# A minibinder against Fe2+ transport system protein A

The binder covers a largely nonpolar stretch of β-strands on Fe2+ transport system protein A from Desulfitobacterium, together with an adjoining patch formed by helices. All structures described here are computed, and every gain, loss or tie in binding is likewise an estimate, not a measurement.

Target sequence: MTTQTLGLPIGNLNGAALVPAAGLMPLAMVTPGEDVKVVSIKGRDNTKRFLENLGFVEGAVIAVVTELAGNVIVSVKDARVAVNKAMATRILTVKA

Starting binder, 83 residues: SNAEEAVKNLISFIKLILRYGISKMKDKDKKRFKKFKKLKKKLEDIIKKYDDVEEKSKYANELFPEVSEEMSKIGVTVANPNQ

Predicted structure:
């Protein structure tokens, strides 16, 4: 029986080397079964504004309901929204 | 082109709905899926039939309200920033 789970030294790396610097995942890459939190939306155009008006604002919790080739149906603020791959790629998330 | 991309996006939404709606609809009924399949075929035909960007955009924009309405009937809002 093996229970060794210590994977990384603590004192030598300032504690940051294990976590990817960004920790960001585009919504298009999120699979169903995990909640995520919106960090930001790439770009400064009307599409960003539109997505924010649908509820994709910083800190919003998103549940991916269905996914197909980067296109998603998500639950955001109690609504189901279908987002294509191009838009979902622009919505950057972290695990909630 | 932007018009072809818009048509392909609607096709992708219909494919996503067909996956999503199979398990959520009371009737799982052939009429609802048949309607989505008809809409998908119309969109695919636009890509094949028209080379002109303005014609593709015109016909895609005529179909979008119908796609959006059918998705709304199953409780799904389509994210479409084009208005």
């Amino acid at each position: 029986m093996t229970t060794q789970t210590l994977g990384l030294p603590i004192g030598n790396l300032n504690g940051a080397a294990l976590v990817p610097a960004a920790g960001l995942m585009p919504l298009a890459m999120v699979t169903p079964g995990e909640d995520v939190k919106v960090v930001s939306i790439k770009g400064r155009d009307n599409t960003k504004r539109f997505l924010e008006n649908l509820g994709f604002v910083e800190g919003a919790v998103i549940a991916v309901v269905t996914e197909l080739a980067g296109n998603v149906i998500v639950s955001v603020k109690d609504a189901r929204v279908a987002v294509n791959k191009a838009m979902a790629t622009r919505i950057l998330t972290v695990k909630a | 082109s932007n018009a072809e991309e818009a048509v392909k996006n609607l096709i992708s939404f219909i494919k996503l709905i067909l996956r999503y709606g199979i398990s959520k609809m009371k009737d799982k009924d052939k009429k609802r899926f048949k309607k989505f399949k008809k809409l998908k075929k119309k969109l695919e035909d636009i890509i094949k039939k028209y080379d002109d960007v303005e014609e593709k955009s015109k016909y895609a924009n005529e179909l979008f309200p119908e796609v959006s309405e059918e998705m709304s009937k199953i409780g799904v809002t389509v994210a479409n920033p084009n208005q």

In the starting model, the binder's first helix lays N9, F13, L16, I17, R19 and Y20 across the target's strands. A loop near the binder's C-terminus forms backbone hydrogen bonds with target R80 and A82, then sets its own A79 and P81 against target F50 and M87. Each variant is made from, and compared with, the best design so far, called the parent. Substitutions always refer to the binder.

## 1. N9→Q

In summary, N9→Q is predicted to be a neutral change. This first-helix position rests against target N84 with either side chain. Glutamine keeps the amide and adds a methylene, but the extra reach finds no new partner. The starting design remains the parent.

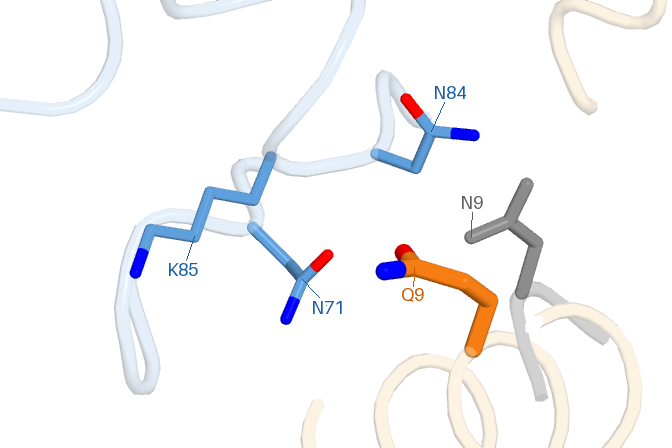
N9→Q, with the old side chain in gray, the new one in orange, and target N71, N84 and K85 in blue. Here and below, any dashes link polar atoms that lie close in one sampled model; the text counts only contacts that most of the models share.

## 2. G75→W

Following G75→W, the complex shows severely impaired predicted binding. The glycine sits in the binder's loop and only grazes target R80, while the tryptophan variant cannot be placed reliably on the target. The indole may lack room, or the loop may need a backbone conformation that glycine adopts most easily.

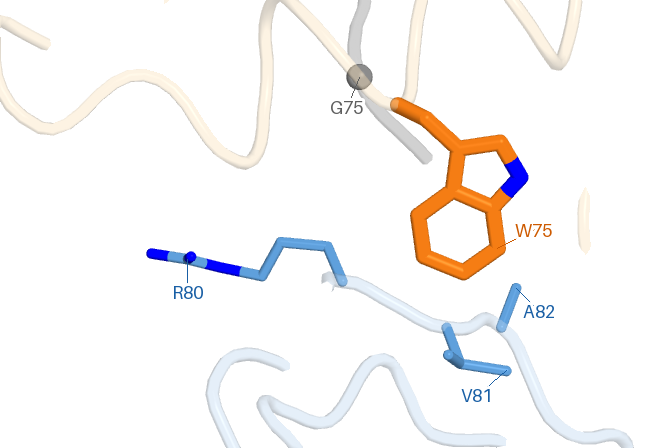
G75→W, laid onto the parent's pose, beside target R80, V81 and A82.

## 3. F13→V and Y20→D

The binder bearing F13→V and Y20→D is expected to engage the target less tightly than the parent does. F13 spans target A82, V83 and N84, whereas valine reaches only A82. Y20 covers target V65, T66 and I73, and aspartate trades that coverage for a hydrogen bond to T66. Binder R19 also loses its hydrogen bond to the backbone of target E67. Reduced nonpolar contact is a plausible cause, but the cost cannot be assigned to either substitution.

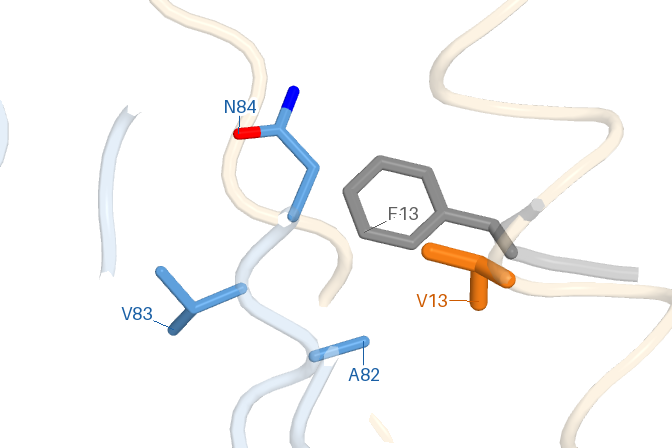
F13→V beside target A82, V83 and N84.

## 4. L16→P

The L16→P variant is modelled as likely looser than the parent. Leucine lies against target T66, E67, L68, N71, V72 and I73, of which proline retains only N71 and I73. Proline also lacks the backbone NH that a helix relies on, so it may distort the first helix. New contacts elsewhere, including a hydrogen bond from binder Y20 to target R80, do not make up the difference.

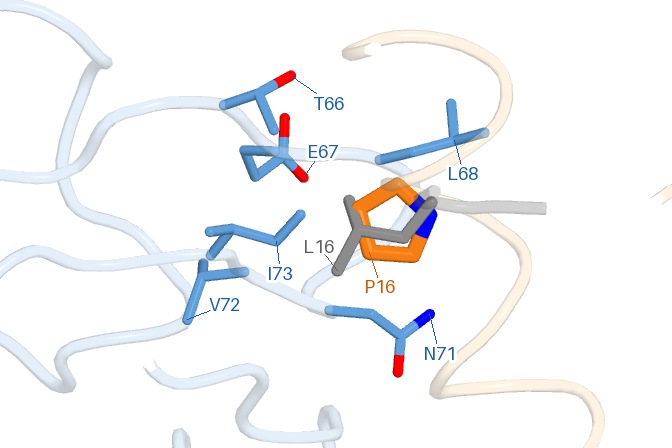
L16→P with target T66 to L68 and N71 to I73.

## 5. M71→F

The computed effect of M71→F on binding is neutral. Binder M71, in the third helix, only brushes target A82, and phenylalanine makes no persistent contact with the target. The position seems too peripheral for an aromatic ring to help, and methionine stays.

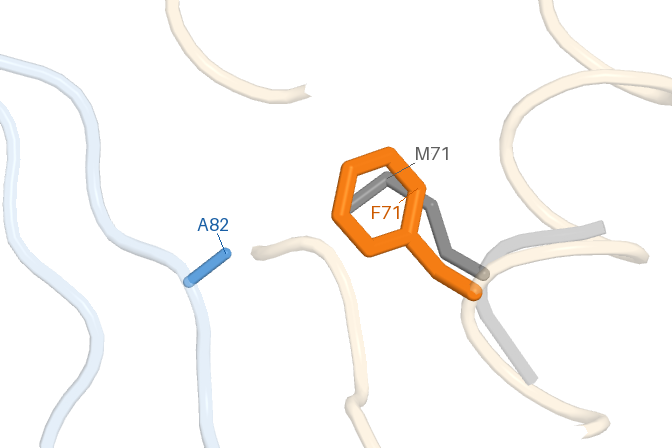
M71→F shown with target A82.

## 6. L16→A and G75→S

L16→A with G75→S gives a much worse predicted binder. No dependable bound arrangement emerges, so only the parent's contacts offer clues. Alanine removes most of the side chain that meets the target around L68 and I73, while serine may restrict the loop near target R80. Either or both could be responsible.

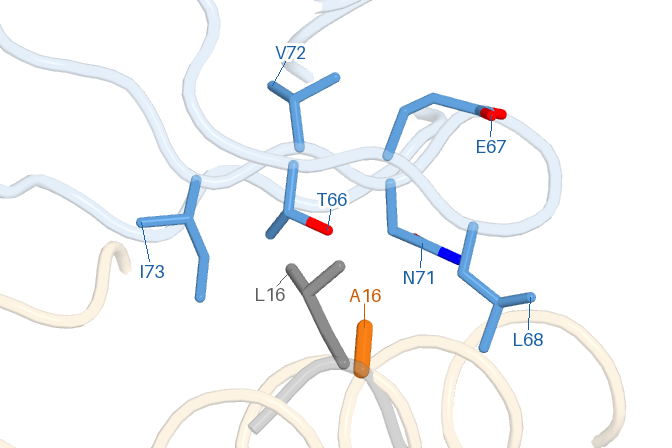
L16→A with target T66 to L68 and N71 to I73.

## 7. A79→W

A79→W amounts to a predicted setback. In the binder's loop, alanine nestles among target F50, V83 and M87. Tryptophan keeps the backbone hydrogen bond to target A82, but its side chain meets target T47 and F50 and leaves V83 and M87. Binder P81 also loses target F50, suggesting that the large ring crowds its neighbour away.

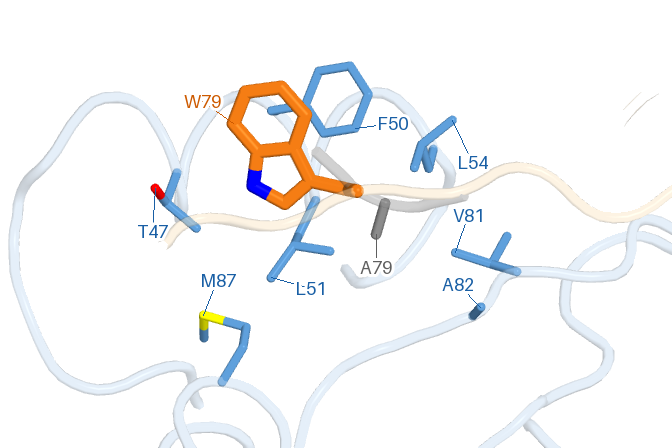
A79→W among target residues including T47, F50, A82 and M87.

## 8. A79→L

Following A79→L, the modelled complex shows impaired binding. Leucine preserves the backbone bond to target A82 and touches target F50, L51 and V83, but gives up M87. Binder P81 separates from both target F50 and M87. As with tryptophan, added nonpolar bulk appears to keep the rest of the loop from settling.

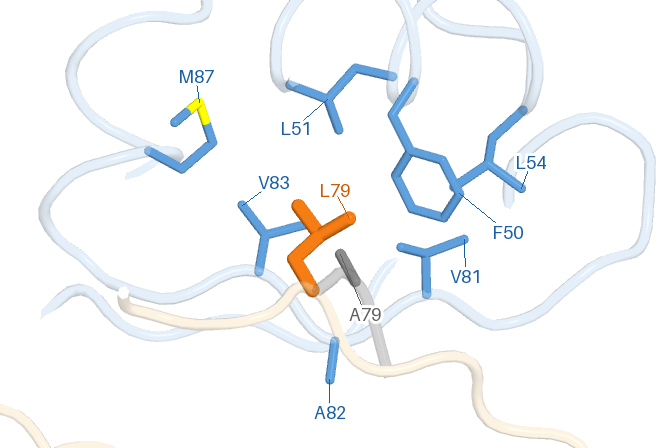
A79→L among target residues including F50, L51, V83 and M87.

## 9. Y20→H and N80→Y

The binder bearing Y20→H and N80→Y is predicted to hold the target about as tightly as the parent does. Histidine keeps target T66 but not V65 or I73. In the loop, N80 skims target F50, and tyrosine does little more, skimming F50 and M87. Binder I22 picks up target I73, perhaps offsetting the smaller ring at position 20, while binder P81 loses target T47. Neither substitution is kept.

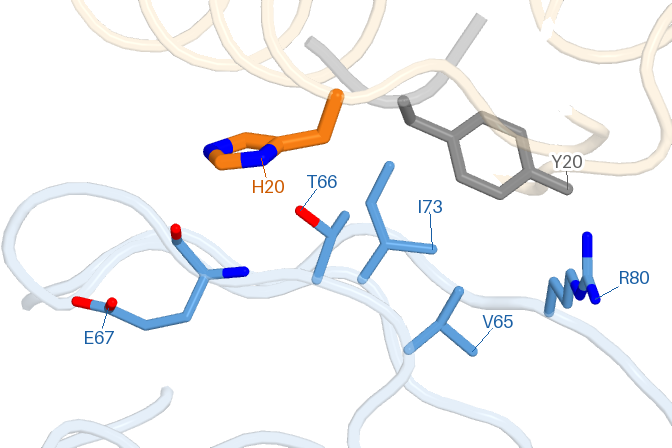
Y20→H near target V65, T66, E67, I73 and R80.

## 10. L16→R and V76→E

With L16→R and V76→E, the computed binding is likely far looser than the parent's. The model offers no trustworthy placement for this variant. In the parent, L16 lies on the target strands around L68 and I73, and V76 touches target A82. Both become charged, and the cost of burying charge on this surface is a reasonable, though unconfirmed, explanation.

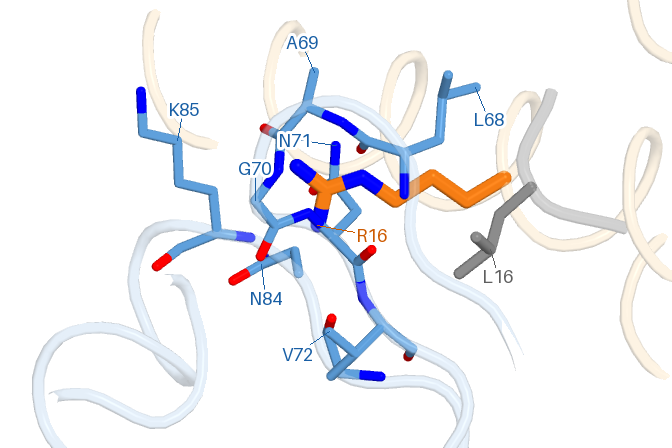
L16→R, laid onto the parent's pose, near target residues including L68, N71, V72 and N84.

## 11. R19→W and Y20→Q

The predicted effect of R19→W with Y20→Q is neutral. R19 leans on target T66 and hydrogen-bonds to the backbone of target E67, while Y20 covers target V65, T66 and I73. Their replacements make only glancing contact with T66. The contacts do not explain why these losses cost so little, and the parent is unchanged.

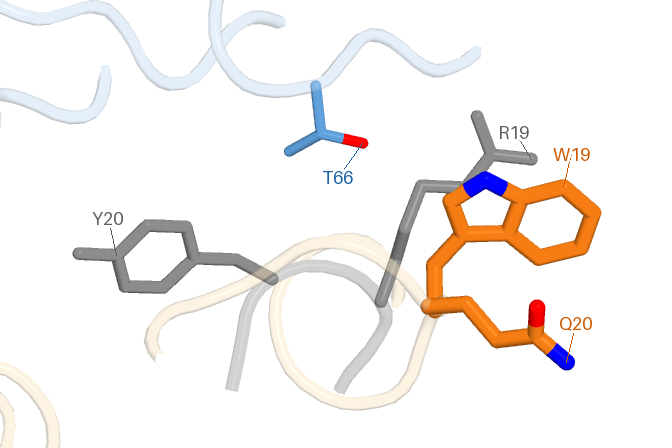
Y20→Q and R19→W near target T66, with the old binder laid onto the new pose.

## 12. L16→H

L16→H yields a worse binder in the prediction. Histidine hydrogen-bonds to target T66 and still touches T66, E67 and L68, but abandons leucine's contacts with target N71, V72 and I73. Binder R19 loses its bond to the target E67 backbone, and binder Y20 loses target V65. The flat, polar ring seems to fit this spot less well than an aliphatic side chain.

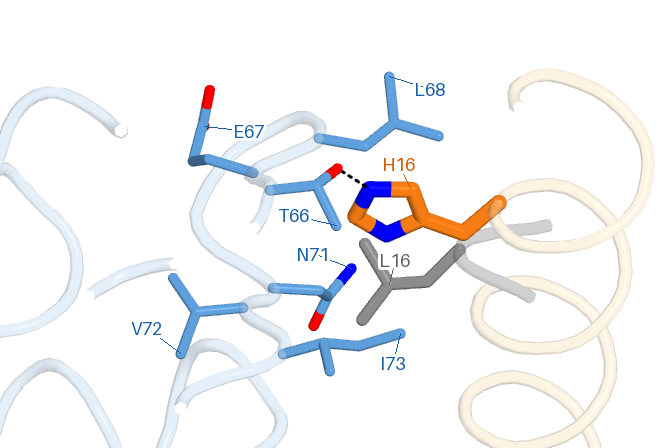
L16→H with target T66 to L68 and N71 to I73.

## 13. A79→E and P81→K

Taken together, A79→E and P81→K are a large predicted setback. The original loop residues jointly cover target T47, F50, V83 and M87, whereas the variant has no well-defined position on the target. Long, charged side chains probably suit this close-fitting hydrophobic patch poorly, although their separate effects are unknown.

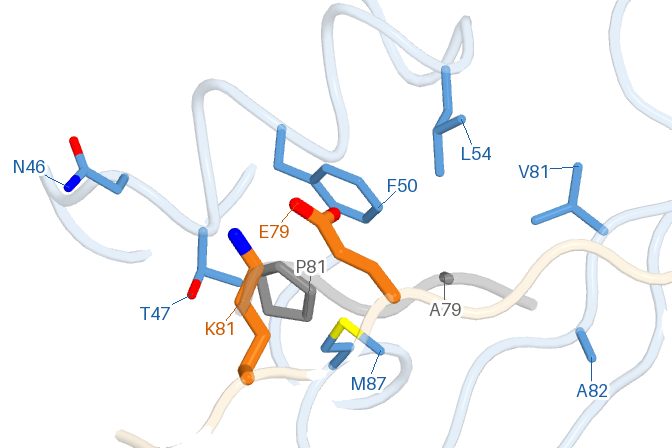
A79→E and P81→K, laid onto the parent's pose, near target residues including T47, F50 and M87.

## 14. N9→D

Following N9→D, the complex shows improved predicted binding. Aspartate stays against target N84 and adds a hydrogen bond to it. A carboxylate is a stronger acceptor than an amide, which may explain why aspartate helps where glutamine makes no difference. This variant becomes the parent.

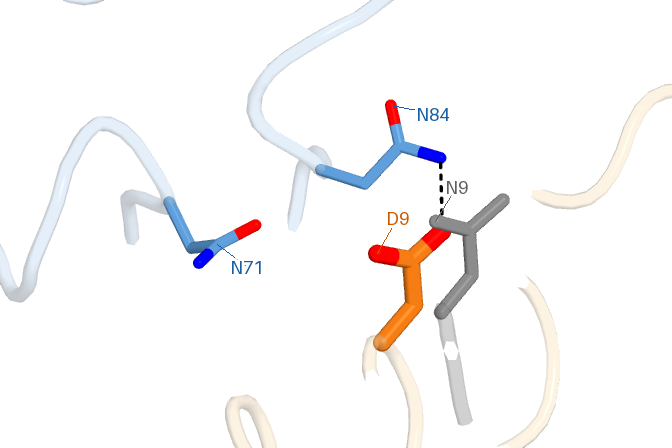
N9→D beside target N71 and N84.

## 15. L16→M and G75→A

The binder bearing L16→M and G75→A is expected to engage the target far less tightly than the new parent does. Its placement is too uncertain to show what becomes of the strand contacts at position 16 or the loop near target R80. Both changes are chemically mild, but replacing G75 again accompanies a severe loss. That casts suspicion on the alanine without clearing the methionine.

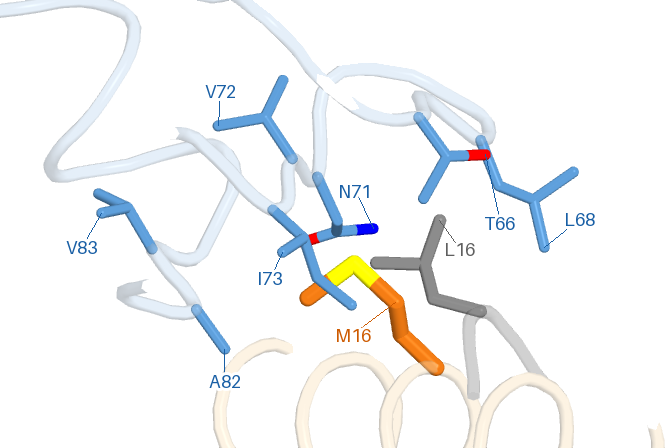
L16→M, laid onto the parent's pose, near target residues including T66, L68, N71 and I73.

## 16. D9→E and L16→V

The variant with D9→E and L16→V is modelled as likely far tighter than the parent. Glutamate gives up aspartate's hydrogen bond to target N84 and has no stable partner. Valine keeps target E67, L68 and N71 while releasing T66, V72 and I73.

Elsewhere, binder S12 gains a hydrogen bond to target N71, binder F13 also reaches N71, and binder I17 shifts from target I73 to A82. Binder K15 eases off target L68, and binder V76 off target A82. The shorter valine may let the helix settle more favorably, but neither substitution is tested alone. Both are carried forward into the new parent.

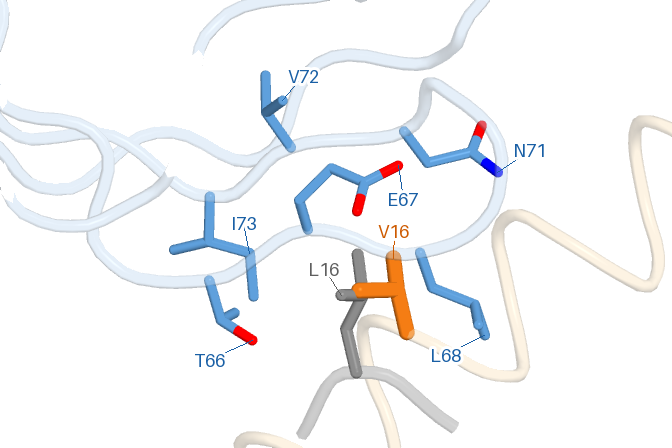
L16→V with target T66 to L68 and N71 to I73.

## 17. F13→I and K15→E

The computed effect of F13→I with K15→E is strongly negative. Isoleucine retains target N71, A82 and N84 but loses V83, and position 15 only grazes target L68 with either charge. Binder S12 loses its bond to target N71, binder V16 picks up target T66 and I73, and binder I17 returns from target A82 to I73.

This partial reversal of the parent's helix contacts may explain the loss, even though binder K24 no longer sits close to the like-charged target R80. Glutamate at position 15 could also be repelled by target E67, so the blame remains unassigned.

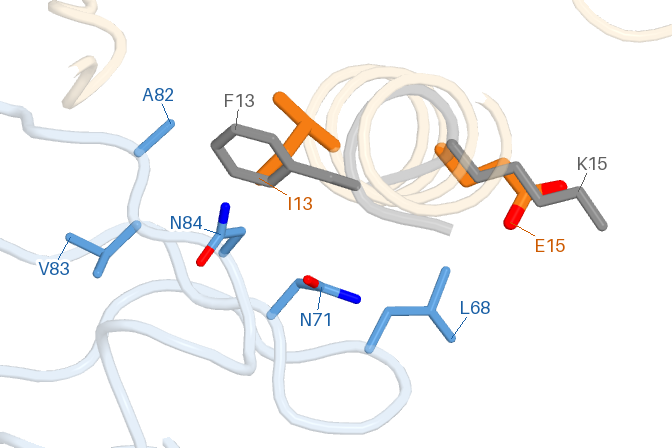
F13→I and K15→E with target L68, N71, A82, V83 and N84.

## 18. K15→L and V76→L

K15→L with V76→L brings essentially no change in predicted binding. L15 rests on target L68, which lysine scarcely reaches. L76 adds target I73 and A82 to valine's contacts with R80 and V81. Meanwhile binder V16 loses target N71, and binder R19 its bond to the target E67 backbone. Gains and losses may cancel, and neither leucine is kept.

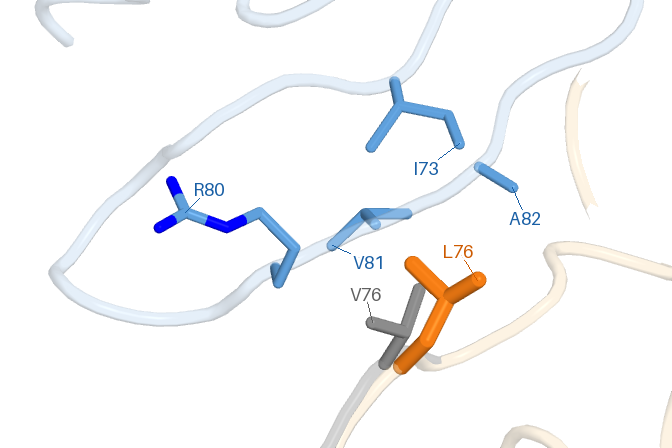
V76→L beside target I73, R80, V81 and A82.

## 19. E9→D and F13→D

On balance, E9→D with F13→D is a neutral change in the prediction. Where E9 has no lasting contact, D9 forms a salt bridge with target K85. D13 keeps target N71 and N84 but loses A82 and V83, and binder S12 loses its bond to target N71. The salt bridge may compensate for the missing ring, although the pair does not establish this. The parent stands.

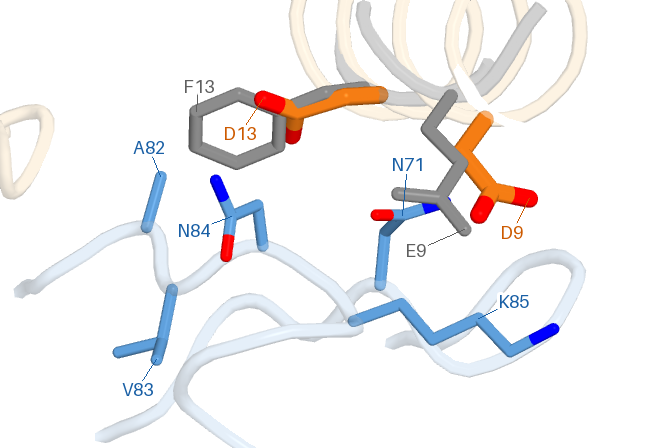
F13→D and E9→D with target N71 and A82 to K85.

## The best design and what the target favors

The best design is variant 16, which differs from the start by N9→E and L16→V. It is predicted to bind far better than the starting design, and its interface is modelled with confidence.

Final sequence: SNAEEAVKELISFIKVILRYGISKMKDKDKKRFKKFKKLKKKLEDIIKKYDDVEEKSKYANELFPEVSEEMSKIGVTVANPNQ

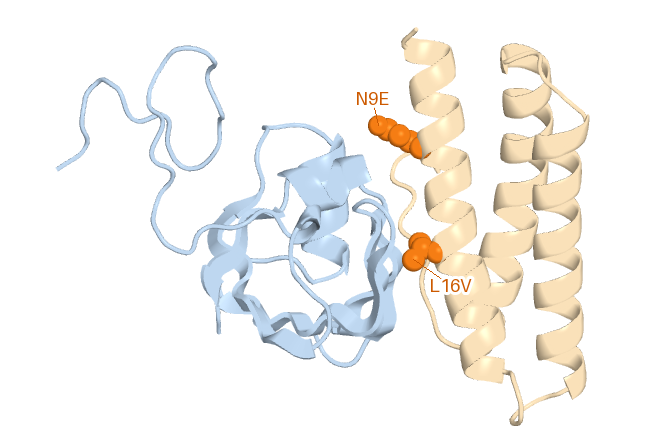
The whole final complex, with the target in pale blue, the binder in pale orange and the side chains that differ from the start as orange spheres.

The predictions favor a helix seated across the target's strands, with a compact aliphatic residue at binder position 16 facing target E67, L68 and N71. Valine does best there, in company with E9, while proline and histidine are disfavored. Aspartate at position 9 improves on asparagine by itself, so an acidic residue is a reasonable choice. Binder S12 hydrogen-bonds to target N71, and binder F13 and I17 cover the surface around target A82. Phenylalanine is the safest option at 13: pairs containing valine or isoleucine there fare worse, although aspartate is tolerated alongside D9. Binder R19 and Y20 contact the target around T66 but can be replaced together without evident cost, and extra hydrophobic bulk at binder positions 15, 71 and 76 brings no predicted gain.

In the binder's loop, the predictions favor keeping the backbone hydrogen bonds from T77 and A79 to the target strand bearing R80 and A82. A small alanine at 79 appears to let binder P81 lie against target T47, F50 and M87, and glycine is best retained at 75, since every variant replacing it fares far worse. The changes to avoid are bulk at 79 and charged pairs at 16 and 76 or at 79 and 81, where the modelled interface prefers compact, nonpolar side chains.